Mutations in a nanobody designed against a bacterial archease domain

The target is an archease domain-containing protein from bacteria, and the sequence used here may represent just one domain of it. The binder is a nanobody of 126 residues.

Target sequence: MDKDNIDYKIIDHTADIGLEVYGKSKEELFLNAARGMFFLITDTQLIPARNKNRKYYTVNSNASNIEDLLVAWLSELLFIHATEFVIFDDYEIHSLTEQMIKSRAGAIKIKGSPYQVVREIKAITYHNLRIFQDRTGRWQANIVFDI

Starting nanobody: QVQLVESGGGPVEAGGSLRLSCAASGRTFSIYLMAWFRQAPGKEREFLSVLYVSSGFASIADSVKGRFTMSRDPAKITVYLQMNGLKPEDTAVYYCAARRSFALPGVFSPSGYDDWGQGTQVTVSS

In silico complex, binder last:
Amino acid sequence: MDKDNIDYKIIDHTADIGLEVYGKSKEELFLNAARGMFFLITDTQLIPARNKNRKYYTVNSNASNIEDLLVAWLSELLFIHATEFVIFDDYEIHSLTEQMIKSRAGAIKIKGSPYQVVREIKAITYHNLRIFQDRTGRWQANIVFDI
Amino acid sequence: QVQLVESGGGPVEAGGSLRLSCAASGRTFSIYLMAWFRQAPGKEREFLSVLYVSSGFASIADSVKGRFTMSRDPAKITVYLQMNGLKPEDTAVYYCAARRSFALPGVFSPSGYDDWGQGTQVTVSS
């Protein structure tokens, strides 16, 4: 610790972490949000390989608005990750409205895979969560995770 | 406050099946997770399964996977544990538990749950 010029201390920045996510459509925005969340978990840009041994999960969510829907959908992916010990790297959105998503997501077991869990996400938060379309037609969301 | 009431326990012959129920009442809108644990005589509570209430997705402990399944009745906050192929070593008090916070650490531990039922005895005879 340098006490003379700068009083250096670790402050609790590790209580949350954020993503700014983009998409050409709401579907792409949701996909990129999930990819970003699992990048935070693994510190690895996950690229689906066609020959991986994946288990597919049905991941359907309902909510009263699109922001709540994104949280519900990501929260289910996170729950499955934490309880089944898998990493998601393949996503298929079959239907997306303001209140409903129907999807199928593919995951591989963490044990025996090249993936490591380097960050544990405790929850997706509603803190400053907004989904909006900018003037160029691009969708954006800012997502804060509790870690 | 949430109250949990288990039912469906009792004696059963080895190889048989039982279905346990857990009915929740009170402030049930606050429940995020529901789980089943069991406690055999002289042992610690053992995690069996956890269900995400919003979706009905359930994860089952490896020790009972293939024999036990967990489900819910979406019309009521009621969860079930279907137990097939019962063995004498499944003899235990079975507990239902609820967690009122979404945060994920501790979902496999009894300390991660806020509300508990009184338990229902399952006795498997050889």

The site centres on a helical stretch of the target that presents S75, E76, L78, F79, I80, A82 and T83. Around it lie the strand residues Y57, T58, V59, K122 and A123 and the loop residues E120, I121 and F85. The starting nanobody meets this surface mainly through CDR2 and CDR3. Residues are numbered sequentially along each chain, without an antibody numbering scheme.

All structures and outcomes below are computed predictions, and none has been tested by experiment. Every mutation is in the nanobody, and each mutant is built on and compared with the best design so far.

1. The first mutant is L33→W in CDR1, where the leucine rests against target F79. This mutation is expected to hurt badly, and the starting design is retained. The mutant cannot be placed on the target with confidence, so its contacts are unknown. One plausible reading is that the space beside F79 takes a leucine but is too tight for an indole ring.

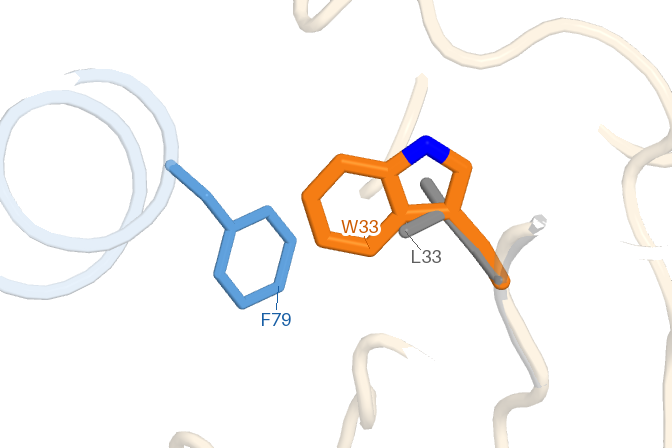
L33→W beside target F79, with the mutant laid onto the earlier pose; the old side chain is gray, the new one orange and the target's residues blue. In every panel, a dashed line is a polar contact in that particular model; the text follows the consensus of the predictions, so the two can differ.

2. In CDR2, Y52→N replaces a tyrosine that packs against target E76 and F79. The change is expected to help, and this mutant becomes the best design so far. The asparagine stays against F79 and now forms a hydrogen bond to E76. Its short amide probably suits a spot where an aromatic ring adjoins a carboxylate, since it can touch the first while donating to the second.

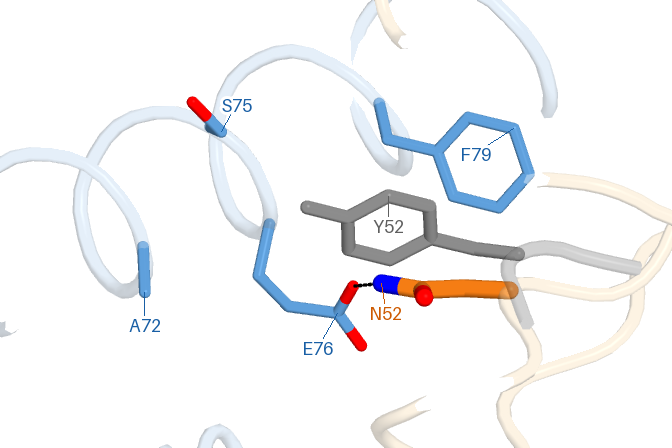
Y52→N with target A72, S75, E76 and F79.

3. L104→Y alters a CDR3 leucine that lies against target L78, F79 and A82 and shares a backbone hydrogen bond with target K122. The prediction is that it hurts severely, so the leucine stays. Of those contacts, the tyrosine keeps only the one with A82. The long, rigid ring seems unable to settle where leucine does, which would also pull the loop's backbone away from K122.

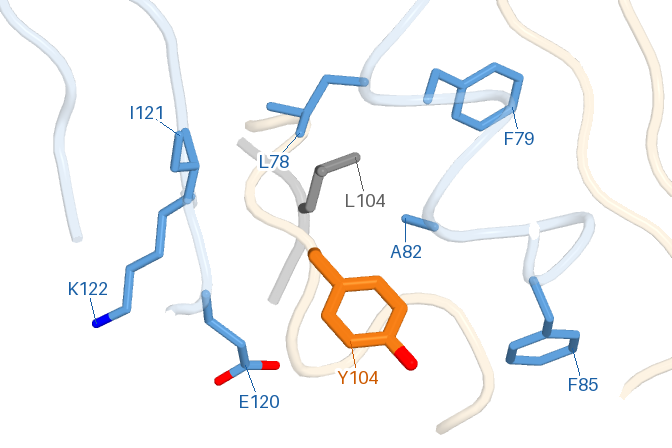
L104→Y with target L78, F79, A82, F85 and K122 among the residues drawn.

4. Y32→L changes a CDR1 residue that has no steady contact with the target. Little difference is expected, and the mutation is not adopted. The leucine makes no lasting contact either, consistent with a position that lies outside the interface in this pose.

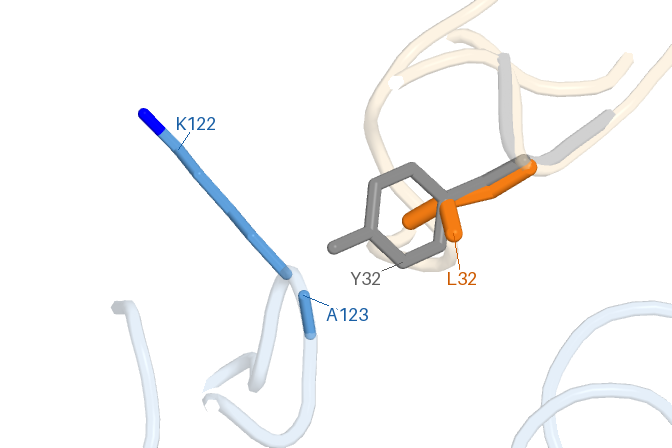
Y32→L near target K122 and A123, with the old binder laid onto the new pose.

5. This mutant combines Y32→L with F57→L in CDR2. The tyrosine has no steady partner, while the phenylalanine packs against target Y57, F79, I80 and E84. Together the mutations are expected to help, and both are carried forward. The pose shifts, so that binder L57 lies against target E76, F79 and I80, and binder L32 grazes target K122 and A123. In CDR3, S101 gains contact with target K122, and F102 gains packing on target L78 and a backbone hydrogen bond with K122. Meanwhile, binder S59 loses its hydrogen bonds to target E84 and the T83 backbone, and binder L104 leaves target L78. Since Y32→L alone changes little, the gain appears to need F57→L, although L32 may contribute in the new pose. Removing the ring perhaps lets the nanobody reseat itself.

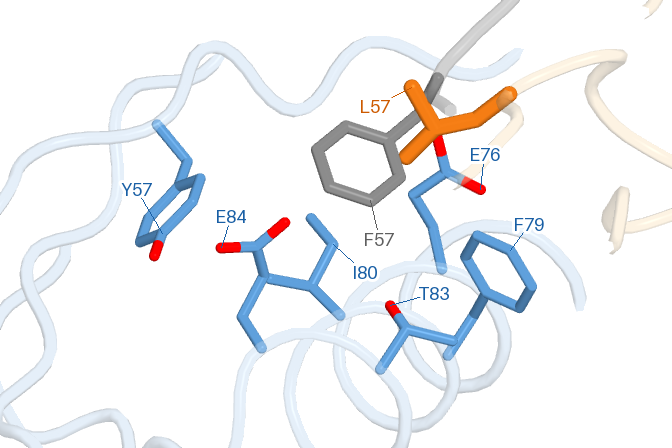
F57→L with target Y57, E76, F79, I80, T83 and E84.

6. R100→L and S101→A are made together in CDR3, where the arginine only brushes target K122 and the serine packs against it. The pair is expected to hurt greatly and is discarded. Both new residues touch K122 much as the old ones do, though binder F102 no longer packs on it. These small differences hardly explain the result. Losing polar side chains might disturb the loop's shape, but neither mutation can be singled out.

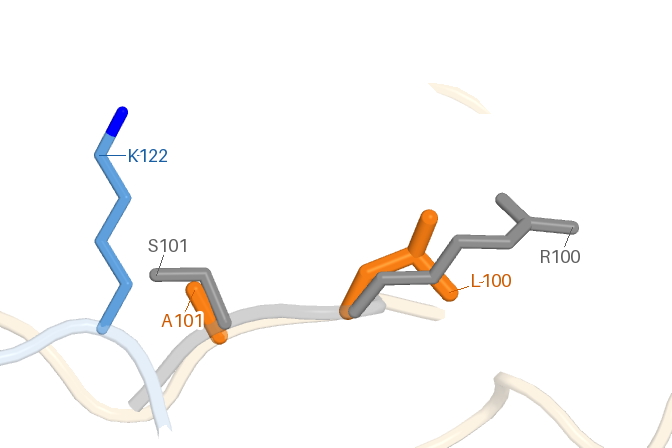
R100→L and S101→A beside target K122.

7. A103→D puts an acid in place of a CDR3 alanine that packs against target K122. It too is expected to hurt a great deal, and alanine is kept. The aspartate touches K122 but also presses against target E120, and binder F102 loses its packing on the lysine. Although a nearby lysine might seem to invite an acid, repulsion from E120 probably outweighs any attraction.

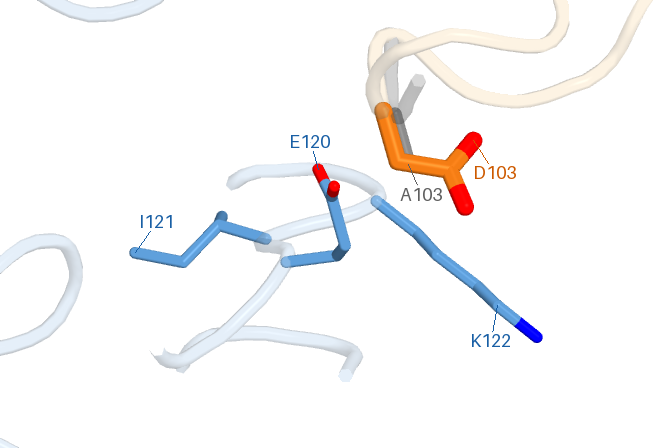
A103→D with target E120, I121 and K122.

8. Back in CDR2, S55→R replaces a serine that forms a hydrogen bond to target E76. The mutation is expected to hurt considerably, so the best design so far stands. The arginine lies along target N60, S61 and E76 and bonds to the N60 backbone, but it makes neither a hydrogen bond nor a salt bridge with E76. Binder A103 also loses contact with target K122. Arginine seems to overshoot a carboxylate that serine is just long enough to meet.

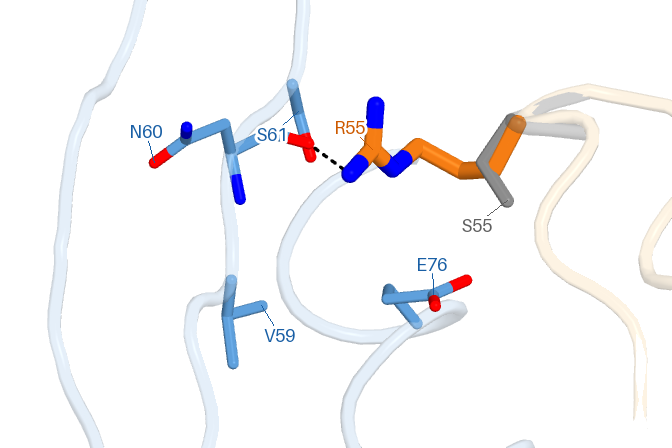
S55→R with target V59, N60, S61 and E76.

9. The next mutant pairs N52→E with F102→I. The asparagine bonds to target E76 and touches F79, while the phenylalanine packs against target S75, L78, F79 and K122 and has a backbone hydrogen bond with K122. This combination is expected to hurt heavily and is dropped. No reliable pose emerges. Glutamate would set a negative charge beside E76, and isoleucine may fail to cover the surface spanned by the ring, but either or both could be responsible.

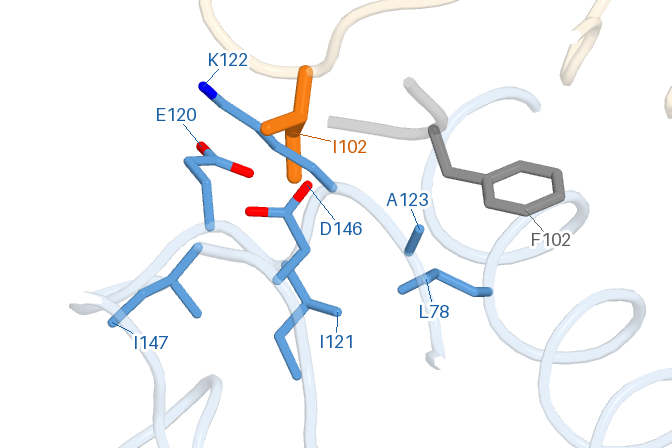
F102→I, with the mutant laid onto the earlier pose and target L78, E120, I121, K122 and A123 among the residues drawn.

10. L51→I exchanges a CDR2 leucine, in only glancing contact with target F79, for its isomer. It is expected neither to help nor to hurt appreciably, and leucine remains. The isoleucine is just as marginal to the interface. Binder F102 loses its packing on target K122 here as well, which suggests that this loss alone does not account for mutants 6 and 7.

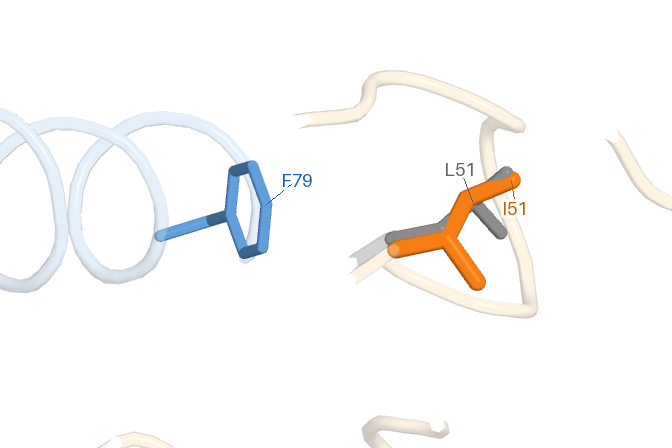
L51→I near target F79.

11. S101→I enlarges the CDR3 serine that lies against target K122. The change is expected to hurt sharply and is not kept. The mutant has no dependable pose from which to read contacts. A bulky, β-branched side chain may crowd K122 or distort the loop, and the loss of the hydroxyl, shared with mutant 6, may also matter.

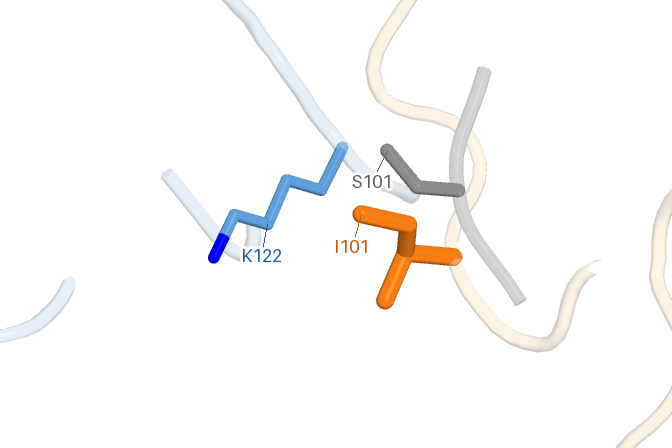
S101→I beside target K122, with the mutant laid onto the earlier pose.

12. In CDR1, L32→I replaces the leucine that grazes target K122 and A123. This swap is expected to hurt, so L32 is retained. The isoleucine packs on A123 and no longer touches K122. The contacts give no clear explanation, though branching close to the backbone may fit less well in the shifted pose.

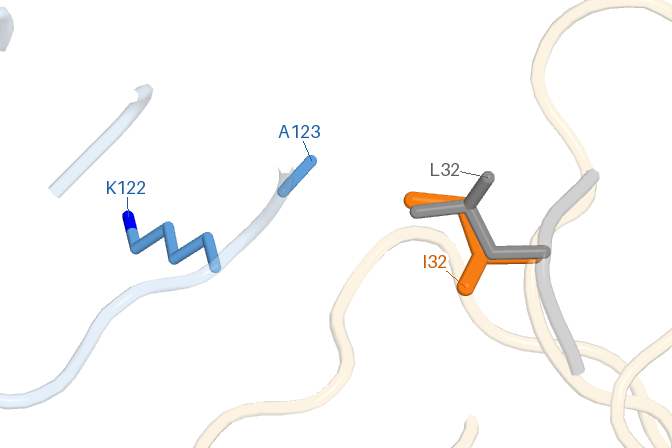
L32→I with target K122 and A123.

13. L57→R introduces a charge where the CDR2 leucine packs against target E76, F79 and I80. The mutation is expected to help, and the mutant takes over as the best design so far. Arginine preserves that packing while adding a salt bridge with E76 and a hydrogen bond to the backbone of target T58. Its aliphatic stem probably does the work of leucine, leaving the guanidinium group to reach polar partners. Unlike position 55, this position seems to lie at a suitable distance for arginine to pair with E76.

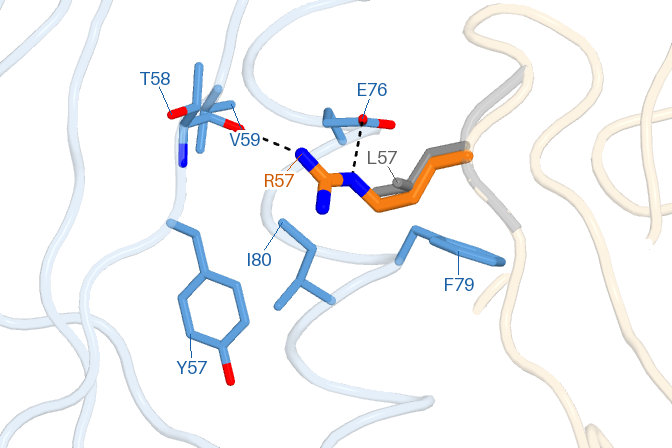
L57→R with target Y57, T58, V59, E76, F79 and I80.

14. L104→G and F108→R both alter CDR3, where the leucine now packs against target A82 and F85 and the phenylalanine against target T83 and F85. In combination they are expected to hurt, and neither is carried forward. The glycine makes a backbone hydrogen bond to target E120, and the arginine scarcely reaches T83 and F85. Binder A103 gains contact with target E120, and binder V107 with target A82 and T83. These gains apparently do not make up for the lost hydrophobic cover around F85, though the cost cannot be divided between the mutations.

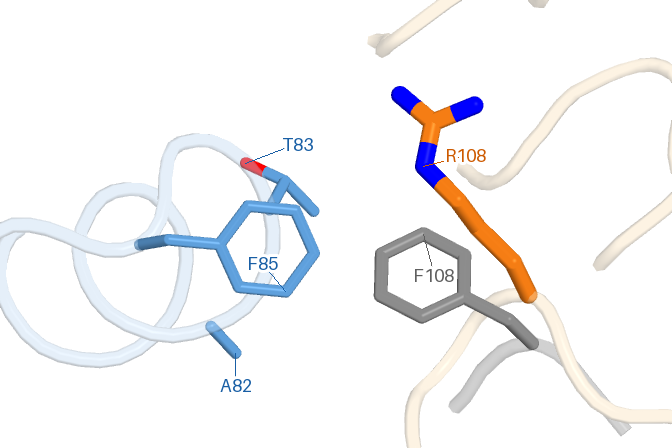
F108→R with target A82, T83 and F85.

15. L104→I is a conservative change to the same leucine, which rests on target A82 and F85. The expected effect is roughly neutral, leaving the best design so far unchanged. Isoleucine keeps both contacts, also touches target H81 and makes a backbone hydrogen bond to target E120. Binder A103 moves from target K122 to E120, which binder P105 now touches too. An aliphatic side chain of this size seems sufficient, and the extra contacts bring no evident benefit.

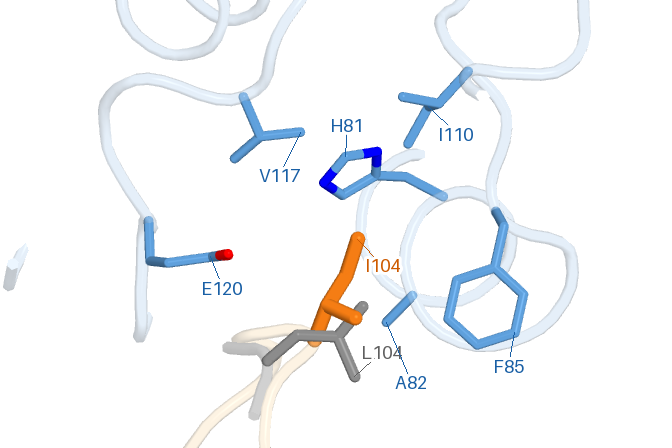
L104→I with target H81, A82, F85 and E120 among the residues drawn.

16. S101→G and L104→V shorten the serine that packs against target K122 and the leucine that packs against target A82 and F85. The pair is expected to hurt and is set aside. Glycine keeps only a faint contact with K122, and valine touches A82 but not F85. Reduced packing at either position, or a more flexible loop, could explain the decline.

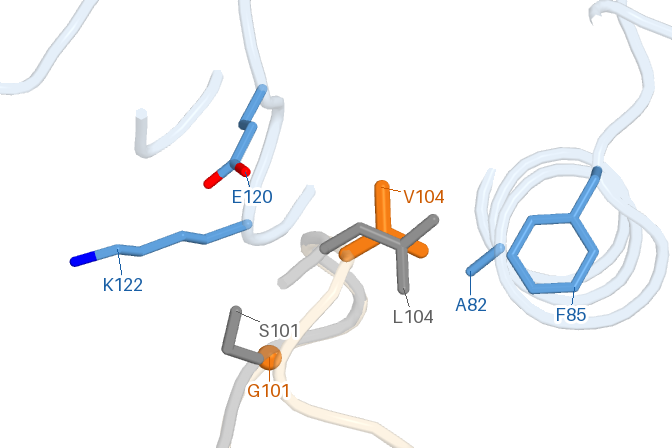
S101→G and L104→V with target A82, F85, E120 and K122.

The best design overall is mutant 13, which differs from the starting nanobody by Y32→L, Y52→N and F57→R. It is predicted to be far better than the start, and its interface is modelled with confidence.

Final nanobody: QVQLVESGGGPVEAGGSLRLSCAASGRTFSILLMAWFRQAPGKEREFLSVLNVSSGRASIADSVKGRFTMSRDPAKITVYLQMNGLKPEDTAVYYCAARRSFALPGVFSPSGYDDWGQGTQVTVSS

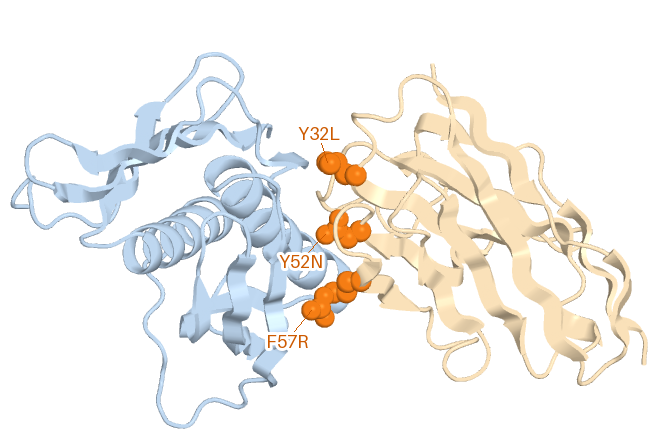
The whole final complex, with the target in pale blue, the binder in pale orange and the side chains that differ from the start as orange spheres.

The predictions favor a binder that surrounds target F79 with closely fitted side chains and offers hydrogen bond donors to target E76. Binder L33, V50 and F102 supply hydrophobic packing on F79. Around E76, the preferred arrangement is a short amide at binder position 52, a serine at 55 and an arginine at 57, which combines packing with a salt bridge.

In CDR3, the predictions favor keeping the small S101 and A103 against target K122, with the ring of F102 on the helix and its backbone bonded to that lysine. The patch formed by target A82, T83 and F85 is best covered by leucine or isoleucine at binder position 104, alongside F108, although the evidence for F102 and F108 comes only from their contacts and from double mutants. At the edge of the site, leucine is preferred to isoleucine at binder position 32. The changes to avoid are large aromatic rings at binder positions 33 and 104, arginine at 55, a bulky branched residue at 101, and an acid close to target E120 or, less certainly, E76.